A binder for this site on adenylate kinase from Bacteroidota faces a mixed chemical problem. The surface is rich in arginine and lysine, yet carboxylates, nonpolar side chains and exposed backbone lie among them, and any polar group that the binder covers must be compensated for the water it loses. All structures and binding effects described here come from computational prediction, and none has been measured.

The target sequence is: MGLNIENKFVVGYGMDYDNLGRNLPELYVQTQRMKNIVLFGPPGAGKGTQAERLKEKYGLVHISTGDVFRYNIKNGTELGTLAKSFMDKGNLVPDEVTIKMLNAEVEKTPDAAGFIFDGFPRTDAQAKALDELLASKGSEIAGMVALEVDDEVLVERLLERGKASGRADDANEGVIRDRIAVYYKQTAPLKDYYTAQDKYHGVDGVGALDEITARLSVEFDKL

The starting design, a minibinder of 63 residues, is: MSIVEIYVRYLKLMLPRMSRRYRRIAEAYIEAVESGNRSKDLLDDLTEFSADVAFGKSPLEDD

Computed backbone of the complex, before any changes:
Amino acid sequence: MGLNIENKFVVGYGMDYDNLGRNLPELYVQTQRMKNIVLFGPPGAGKGTQAERLKEKYGLVHISTGDVFRYNIKNGTELGTLAKSFMDKGNLVPDEVTIKMLNAEVEKTPDAAGFIFDGFPRTDAQAKALDELLASKGSEIAGMVALEVDDEVLVERLLERGKASGRADDANEGVIRDRIAVYYKQTAPLKDYYTAQDKYHGVDGVGALDEITARLSVEFDKL
Amino acid sequence: MSIVEIYVRYLKLMLPRMSRRYRRIAEAYIEAVESGNRSKDLLDDLTEFSADVAFGKSPLEDD
């Protein structure tokens, strides 16, 4: 069951309202706009940690595309089996499959205060598809929120993590810089897409965890 | 087959189609996994990168 009138506002259908007191029928409720964001951050910026903190602070639902795929593939769902069939052939997964998985996640919590989309969209076409999905539900992306961190800070953080972990991906500065470069190449057209809608919000991602969360909160509260 | 093994297998299948930059990153993740690392942080990073390969068009573009 995806709708609970007691937990939602519904746009009135042209009914006149009494400004002197609450006189409205129960079915008329002021529209409560869901606050949906897409969250970005380069490797080493702490995006996952901040997503969790925002989720807790605002009661949002965090949809990590990577986690959604991991769940569906591990559990052999119909969509996970379909996605794996493309992967087993060394192919890209069609956007339709990804959008269906995201739609299923959104429908699990129809009365959510809002969603944090993490790891999607990754292309202009996917950003448009996400807008269409949310529009079909009477909603939209309120903003693209991106952690901004100097490359040299990211490189230092990841090399230090590599000393502790021994991970090959964190042990090579060239690999680290390639990861950062890939992030910027992938996100540039998305930044353009959302900037054209006046929806891009860059946030300084340097500092203590609480300081960064506070900056993100300032931007989220504007939405 | 574990989810880590699924992702590593996928990245290996995609290596010949990847740009040079993506190949270097993928090879580093494969090496980290094959050297025995199973930390949650590595799994999360591997998952994010594998999703980027699977759903993006950038992995197939030249640098």

In the starting model, the binder's first helix lies along the target from Arg70 to Asn91, and its second meets the stretch from Ala168 to Val182. The third presents acidic side chains to several basic target residues and ends near the target's Phe69 and Val93. Each round mutates the working design, meaning the best design so far, and is judged against it.

## Round 1: Asp45 to Gln

Changing Asp45 to Gln in the third helix leaves the ranking about the same. The aspartate forms salt bridges with the target's Arg161, Arg167 and Arg179, but also sits near the like charge of Asp169. Glutamine offers only a hydrogen bond to Arg179, while binder Asp41 takes up a salt bridge with Arg161. This replacement, together with relief of repulsion, may offset the lost attraction. The working design keeps Asp45.

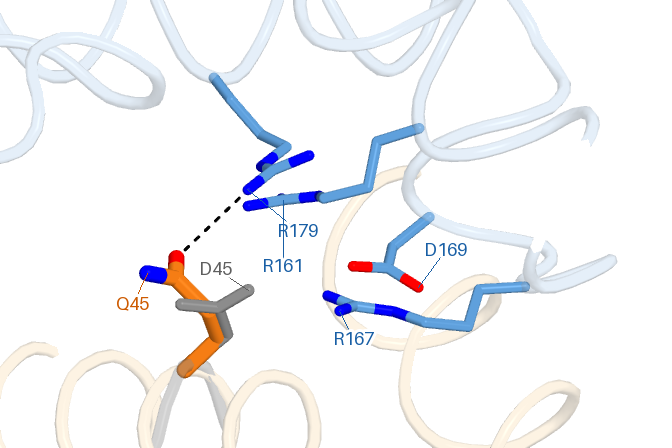
Asp45 to Gln, with the old side chain in gray, the new one in orange, and target Arg161, Arg167, Asp169 and Arg179 in blue. The close-ups each come from a single predicted structure, whose polar contacts are dashed; the discussion ignores those that don't recur across predictions.

## Round 2: Met14 to Leu

With Met14 changed to Leu in the first helix, the variant performs on a par with the working design. Methionine rests against the target's Gly90 and Asn91, whereas the shorter leucine reaches only Gly90. Binder Arg17 also loses its hydrogen bond to Asn91, and binder Glu48 gains a salt bridge to target Arg122 while approaching the like charge of Asp118. The mutation is not retained.

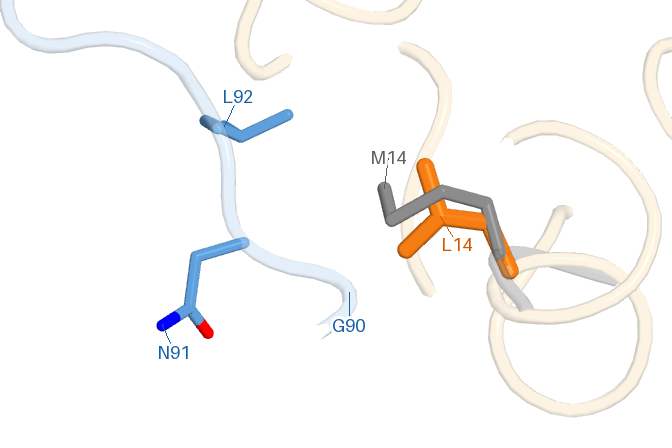
Met14 to Leu beside target Gly90, Asn91 and Leu92.

## Round 3: Asn37 to Asp and Asp52 to Asn

Pairing Asn37 to Asp with Asp52 to Asn makes no appreciable difference in silico. Loop position 37 only grazes the target's Ser165 and Arg167 in either form. In the third helix, Asp52 has a salt bridge to target Arg122 and a hydrogen bond to Gln186, which asparagine exchanges for simple packing against Arg122. Binder Glu48 now pairs with that arginine, perhaps in compensation. Neither mutation is carried forward.

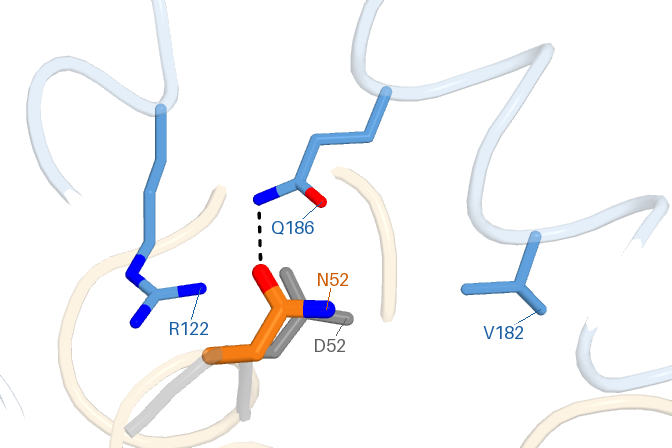
Asp52 to Asn with target Arg122, Val182 and Gln186.

## Round 4: Leu43 to Lys and Phe55 to Gln

The variant combining Leu43 to Lys and Phe55 to Gln, both in the third helix, ranks far worse. Beforehand, Leu43 has only marginal contact with target Arg70, while Phe55 nestles against Thr65, Phe69 and Val93 and bonds through its backbone to Gln126. The variant cannot be placed reliably on the target, so its contacts are unknown. Putting a polar amide into a largely nonpolar pocket is a plausible cause, although the lysine may contribute. Both mutations are discarded.

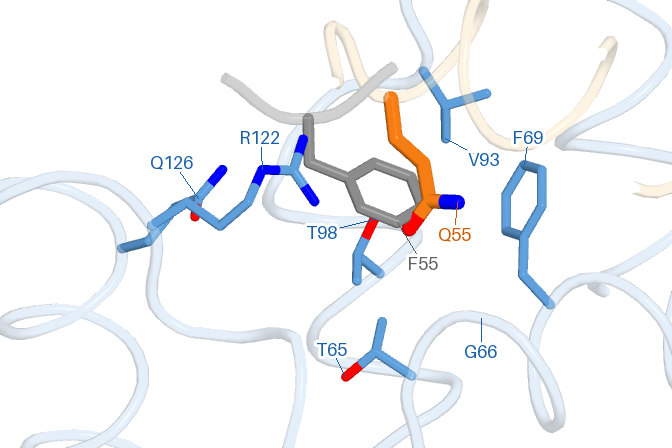
Phe55 to Gln among target residues including Thr65, Phe69, Val93 and Gln126.

## Round 5: Arg21 to Tyr

Mutating Arg21 to Tyr in the second helix yields a comparable ranking. Arginine lies across the target's Asp178, Ala181 and Val182 and forms a salt bridge with Asp178; tyrosine preserves only the packing against that aspartate. Elsewhere, a backbone hydrogen bond forms from binder Asp41 to target Arg167, and that from binder Asp62 to target Lys185 disappears. The charge at position 21 seems dispensable, but Arg21 stays.

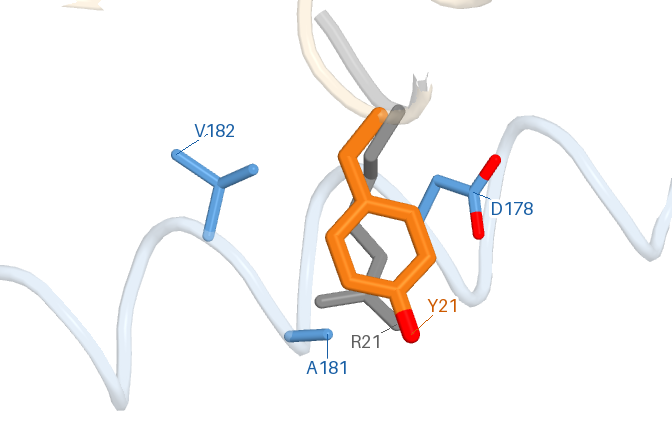
Arg21 to Tyr facing target Asp178, Ala181 and Val182.

## Round 6: Ile3 to Asp

Ile3 to Asp, near the start of the first helix, ranks level with the working design. Isoleucine leans on the target's Arg70 and Ile73. Aspartate gives up Ile73 but stays against Arg70 and adds a salt bridge to it, suggesting a roughly even trade of nonpolar contact for charge pairing. Ile3 remains in place.

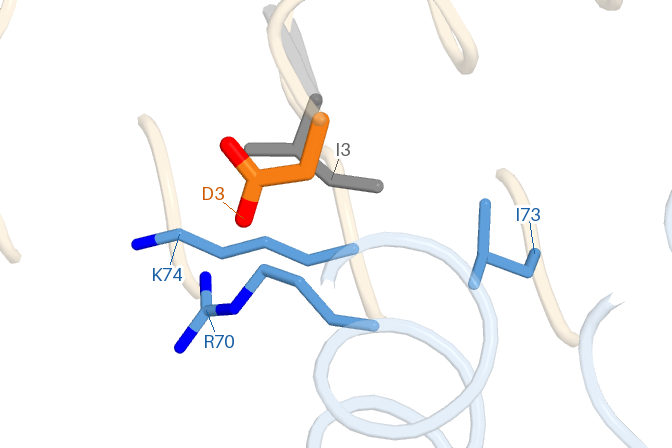
Ile3 to Asp near target Arg70, Ile73 and Lys74.

## Round 7: Tyr7 to Phe

The Tyr7 to Phe variant outperforms the working design in silico. From the first helix, tyrosine only skims the target's Gly66, Phe69 and Arg70, whereas phenylalanine settles against Phe69, Arg70 and Met87. Since the side chains differ only by a hydroxyl, which is costly to bury without a partner, its removal probably lets the ring sit closer to this nonpolar patch. Phe7 enters the working design.

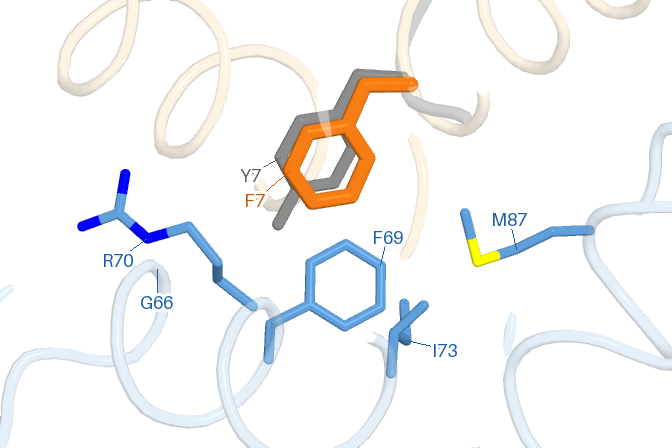
Tyr7 to Phe with target Gly66, Phe69, Arg70, Ile73 and Met87.

## Round 8: Arg24 to Lys and Asp63 to Leu

Together, Arg24 to Lys and Asp63 to Leu leave the ranking essentially unchanged. In the second helix, lysine maintains the salt bridge to target Asp178 but lacks the arginine's hydrogen bond to the Gly174 backbone and its packing against Gly174 and Val175. At the binder's C terminus, Asp63 brushes target Lys185, and leucine finds no lasting partner. The neighboring Asp62 also loses its backbone bond to Lys185. These contacts appear to matter little, and neither mutation is kept.

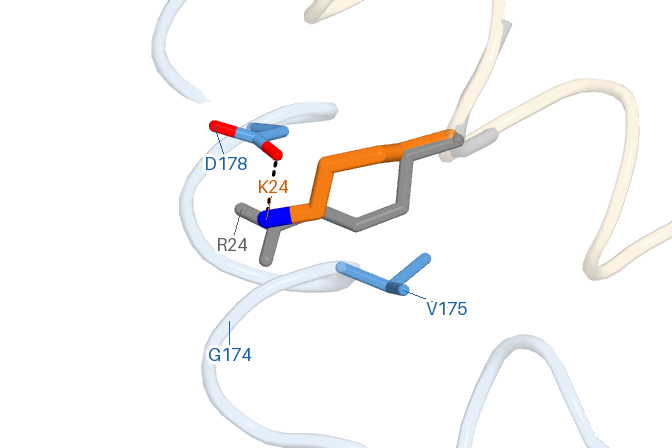
Arg24 to Lys beside target Gly174, Val175 and Asp178.

## Round 9: Leu60 to Glu

Changing Leu60 to Glu in the binder's tail neither raises nor lowers the ranking appreciably. Leucine touches the target's Leu92, while glutamate makes no persistent contact. A nonpolar contact offered by a potentially mobile tail may be worth little. The working design retains Leu60.

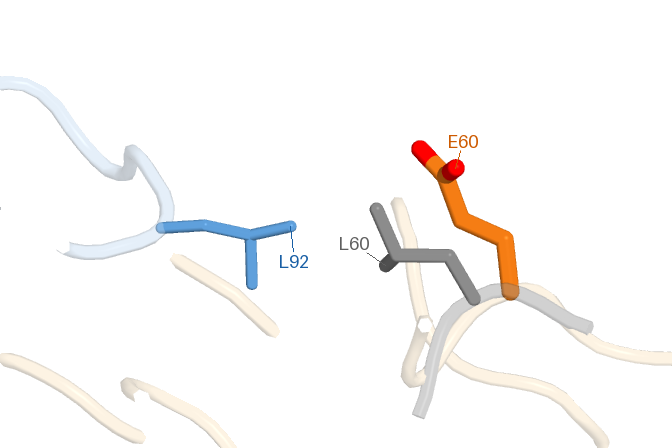
Leu60 to Glu next to target Leu92.

## Round 10: Phe55 to Leu and Lys57 to Pro

With Phe55 to Leu and Lys57 to Pro, the design ranks better. Phe55 contacts the target's Thr65, Phe69, Val93 and Thr98. Leucine keeps Phe69, Thr98 and the backbone hydrogen bond to Gln126, and trades the others for Phe120 and Arg122. In the following loop, Lys57 scarcely reaches target Asp95, whereas proline rests on Thr123. Binder Ala54 gains packing against Val93, although Phe7 loses its contact with Phe69.

Leucine may fit the pocket more comfortably while keeping it nonpolar, and proline may stiffen the exit from the helix, but their contributions cannot be separated. Both join the working design.

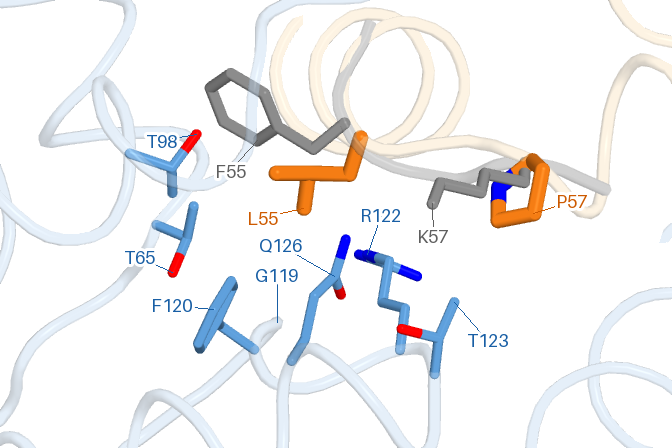
Phe55 to Leu and Lys57 to Pro among target residues including Thr98, Phe120, Arg122, Thr123 and Gln126.

## Round 11: Asp52 to Thr and Glu61 to Asp

The combination of Asp52 to Thr and Glu61 to Asp underperforms in silico. Asp52 packs and forms a salt bridge with target Arg122 and hydrogen bonds to Gln186; threonine manages only a hydrogen bond to Arg122. Tail position 61 stays at the fringe of target Lys185. Binder Met14, Ala54 and Leu60 also lose their packing against Asn91, Val93 and Leu92, respectively.

Because asparagine is tolerated in round 3, lost charge alone is an unlikely explanation. The β-branched threonine may suit this helical position poorly, though an effect of Asp61 cannot be excluded. Both mutations are dropped.

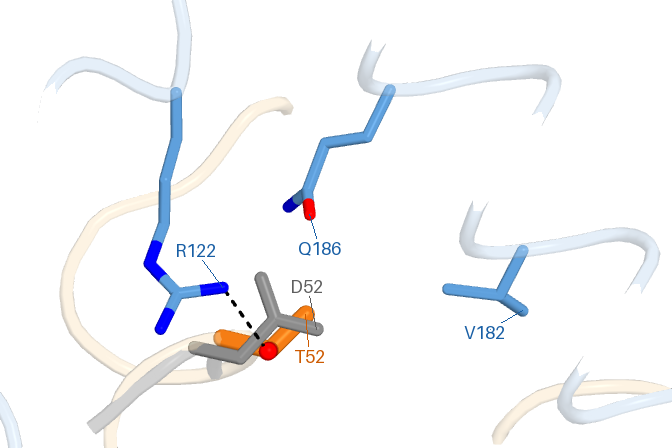
Asp52 to Thr facing target Arg122, Val182 and Gln186.

## Round 12: Asp41 to Glu

Lengthening Asp41 to Glu in the third helix gives much the same ranking. Either acid makes only glancing contact with target Arg167, so the extra methylene appears to add nothing useful. Meanwhile, binder Asp44 comes near the like charge of target Asp67, and binder Pro57 slips off Thr123. Asp41 is kept.

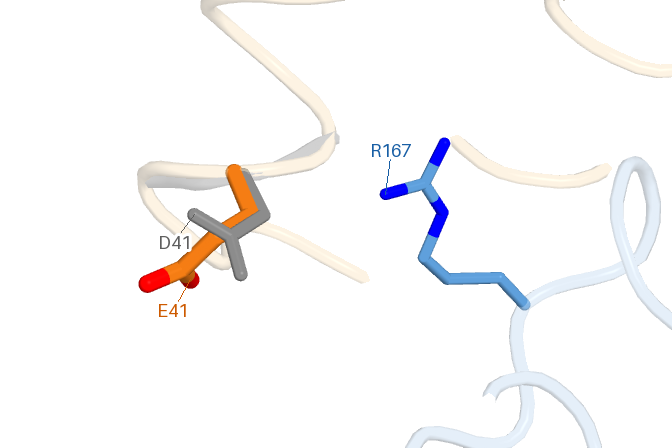
Asp41 to Glu near target Arg167.

## Round 13: Asp52 to Asn

On its own, Asp52 to Asn roughly matches the working design in silico. Asparagine holds the hydrogen bond to target Gln186 but loses the packing and salt bridge with Arg122. Binder Pro57 and Asp62 also release Thr123 and Lys185, respectively. As the amide closely resembles aspartate in outline, the result supports the inference that shape matters more here than charge. The mutation is not adopted.

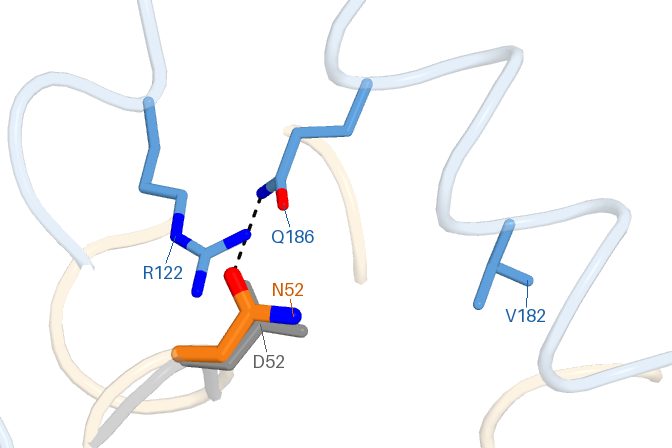
Asp52 to Asn alongside target Arg122, Val182 and Gln186.

## Round 14: Leu13 to Ile

Leu13 to Ile, in the first helix, has no clear effect on rank. Leucine lies against the target's Asp88 and Gly90, while its isomer only brushes these and Met87, and binder Met14 loses contact with Asn91. Close packing along this edge therefore seems to count for little. Leu13 stays.

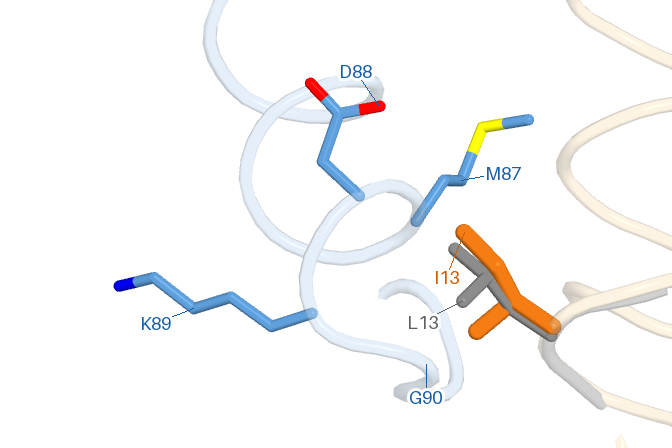
Leu13 to Ile with target Met87, Asp88, Lys89 and Gly90.

## Round 15: Ala28 to Ser

When Ala28 is mutated to Ser in the second helix, the ranking holds steady. Alanine fits against the target's Asp169 and Val175, and serine keeps only Asp169. Its hydroxyl gains no hydrogen bond to the target, but it is presumably small enough to be accommodated. The working design continues with Ala28.

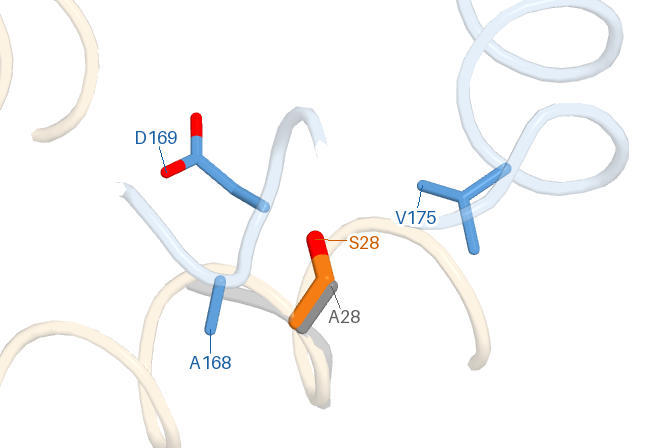
Ala28 to Ser beside target Ala168, Asp169 and Val175.

## Round 16: Ile3 to Val and Asp41 to Glu

A variant carrying Ile3 to Val and Asp41 to Glu ranks alongside the working design. Valine remains against target Arg70 and meets Lys74 in place of Ile73. As in round 12, Glu41 hardly engages target Arg167, and binder Asp44 approaches Asp67. Taken with round 6, this suggests that position 3 accepts varied side chains that reach Arg70. Neither mutation is carried forward.

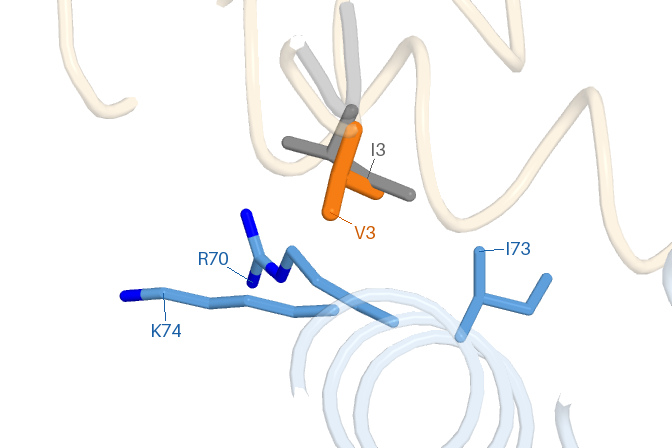
Ile3 to Val facing target Arg70, Ile73 and Lys74.

## Round 17: Gly56 to Ser

Gly56 to Ser, just beyond the third helix, is effectively neutral in silico. Glycine lies at the edge of contact with the target's Leu92, Thr123 and Gln126, whereas serine packs against Arg122. Binder Ile3 gains target Lys74, but binder Met14 and Arg17 lose their contacts with Asn91, and Ala54 its packing against Val93. The gains and losses may cancel, and Gly56 is retained.

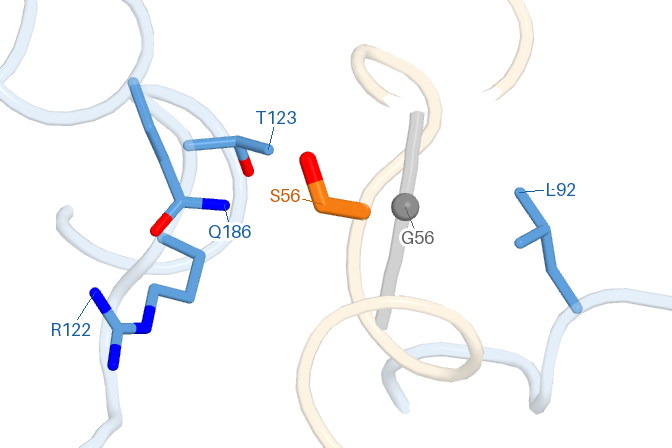
Gly56 to Ser among target Leu92, Arg122, Thr123 and Gln186.

## Round 18: Phe7 to Ala

Changing Phe7 to Ala makes the design rank worse. The ring lies against the target's Arg70 and Met87, while alanine has no sustained contact. Binder Thr47 also loses its packing against Gly66, and Met14 and Arg17 disengage from target Asn91. The same Asn91 losses carry no evident penalty in round 17, so the missing ring is the likelier cause. Phe7 remains.

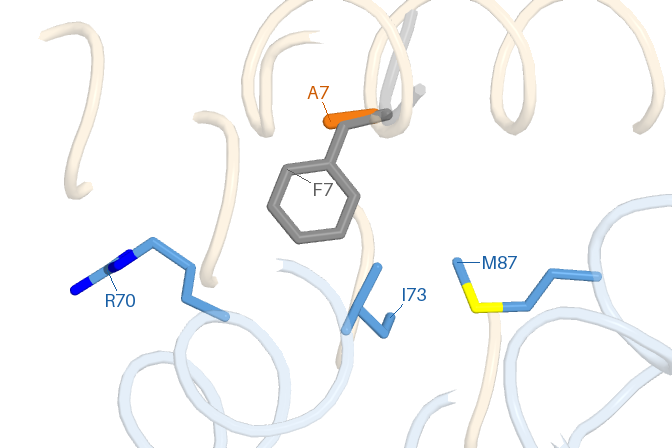
Phe7 to Ala with target Arg70, Ile73 and Met87.

## What the predictions favor

The best design overall carries Tyr7 to Phe, Phe55 to Leu and Lys57 to Pro. It ranks better than the starting design, and its interface is predicted with confidence.

Its sequence is: MSIVEIFVRYLKLMLPRMSRRYRRIAEAYIEAVESGNRSKDLLDDLTEFSADVALGPSPLEDD

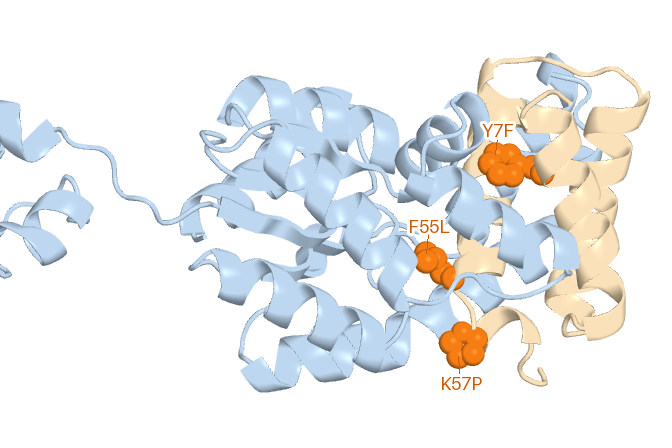
The final complex, with the target in pale blue, the binder in pale orange, and the side chains that differ from the start as orange spheres.

The predictions favor well-fitted nonpolar side chains at binder positions 7 and 55. The evidence is clearest at position 7, where phenylalanine, against target Arg70 and Met87, outranks both the more polar tyrosine and the smaller alanine. Leu55, in the pocket formed by target Phe69, Thr98, Phe120 and Arg122, is favored in combination with Pro57 against Thr123. At binder position 52, either aspartate or asparagine serves near target Arg122 and Gln186.

Despite the target's many charges, the salt bridges at binder positions 21, 45 and 52 can each be given up with little change in predicted binding, and adding one at position 3 brings no gain. Other modelled contacts, such as binder Tyr10 with target Met87 and binder Asp44 and Thr47 with target Arg70, persist but are untested. The predictions argue against removing or hydroxylating the ring at position 7 and, with the caution due to paired mutations, against a polar side chain at position 55 or threonine at position 52.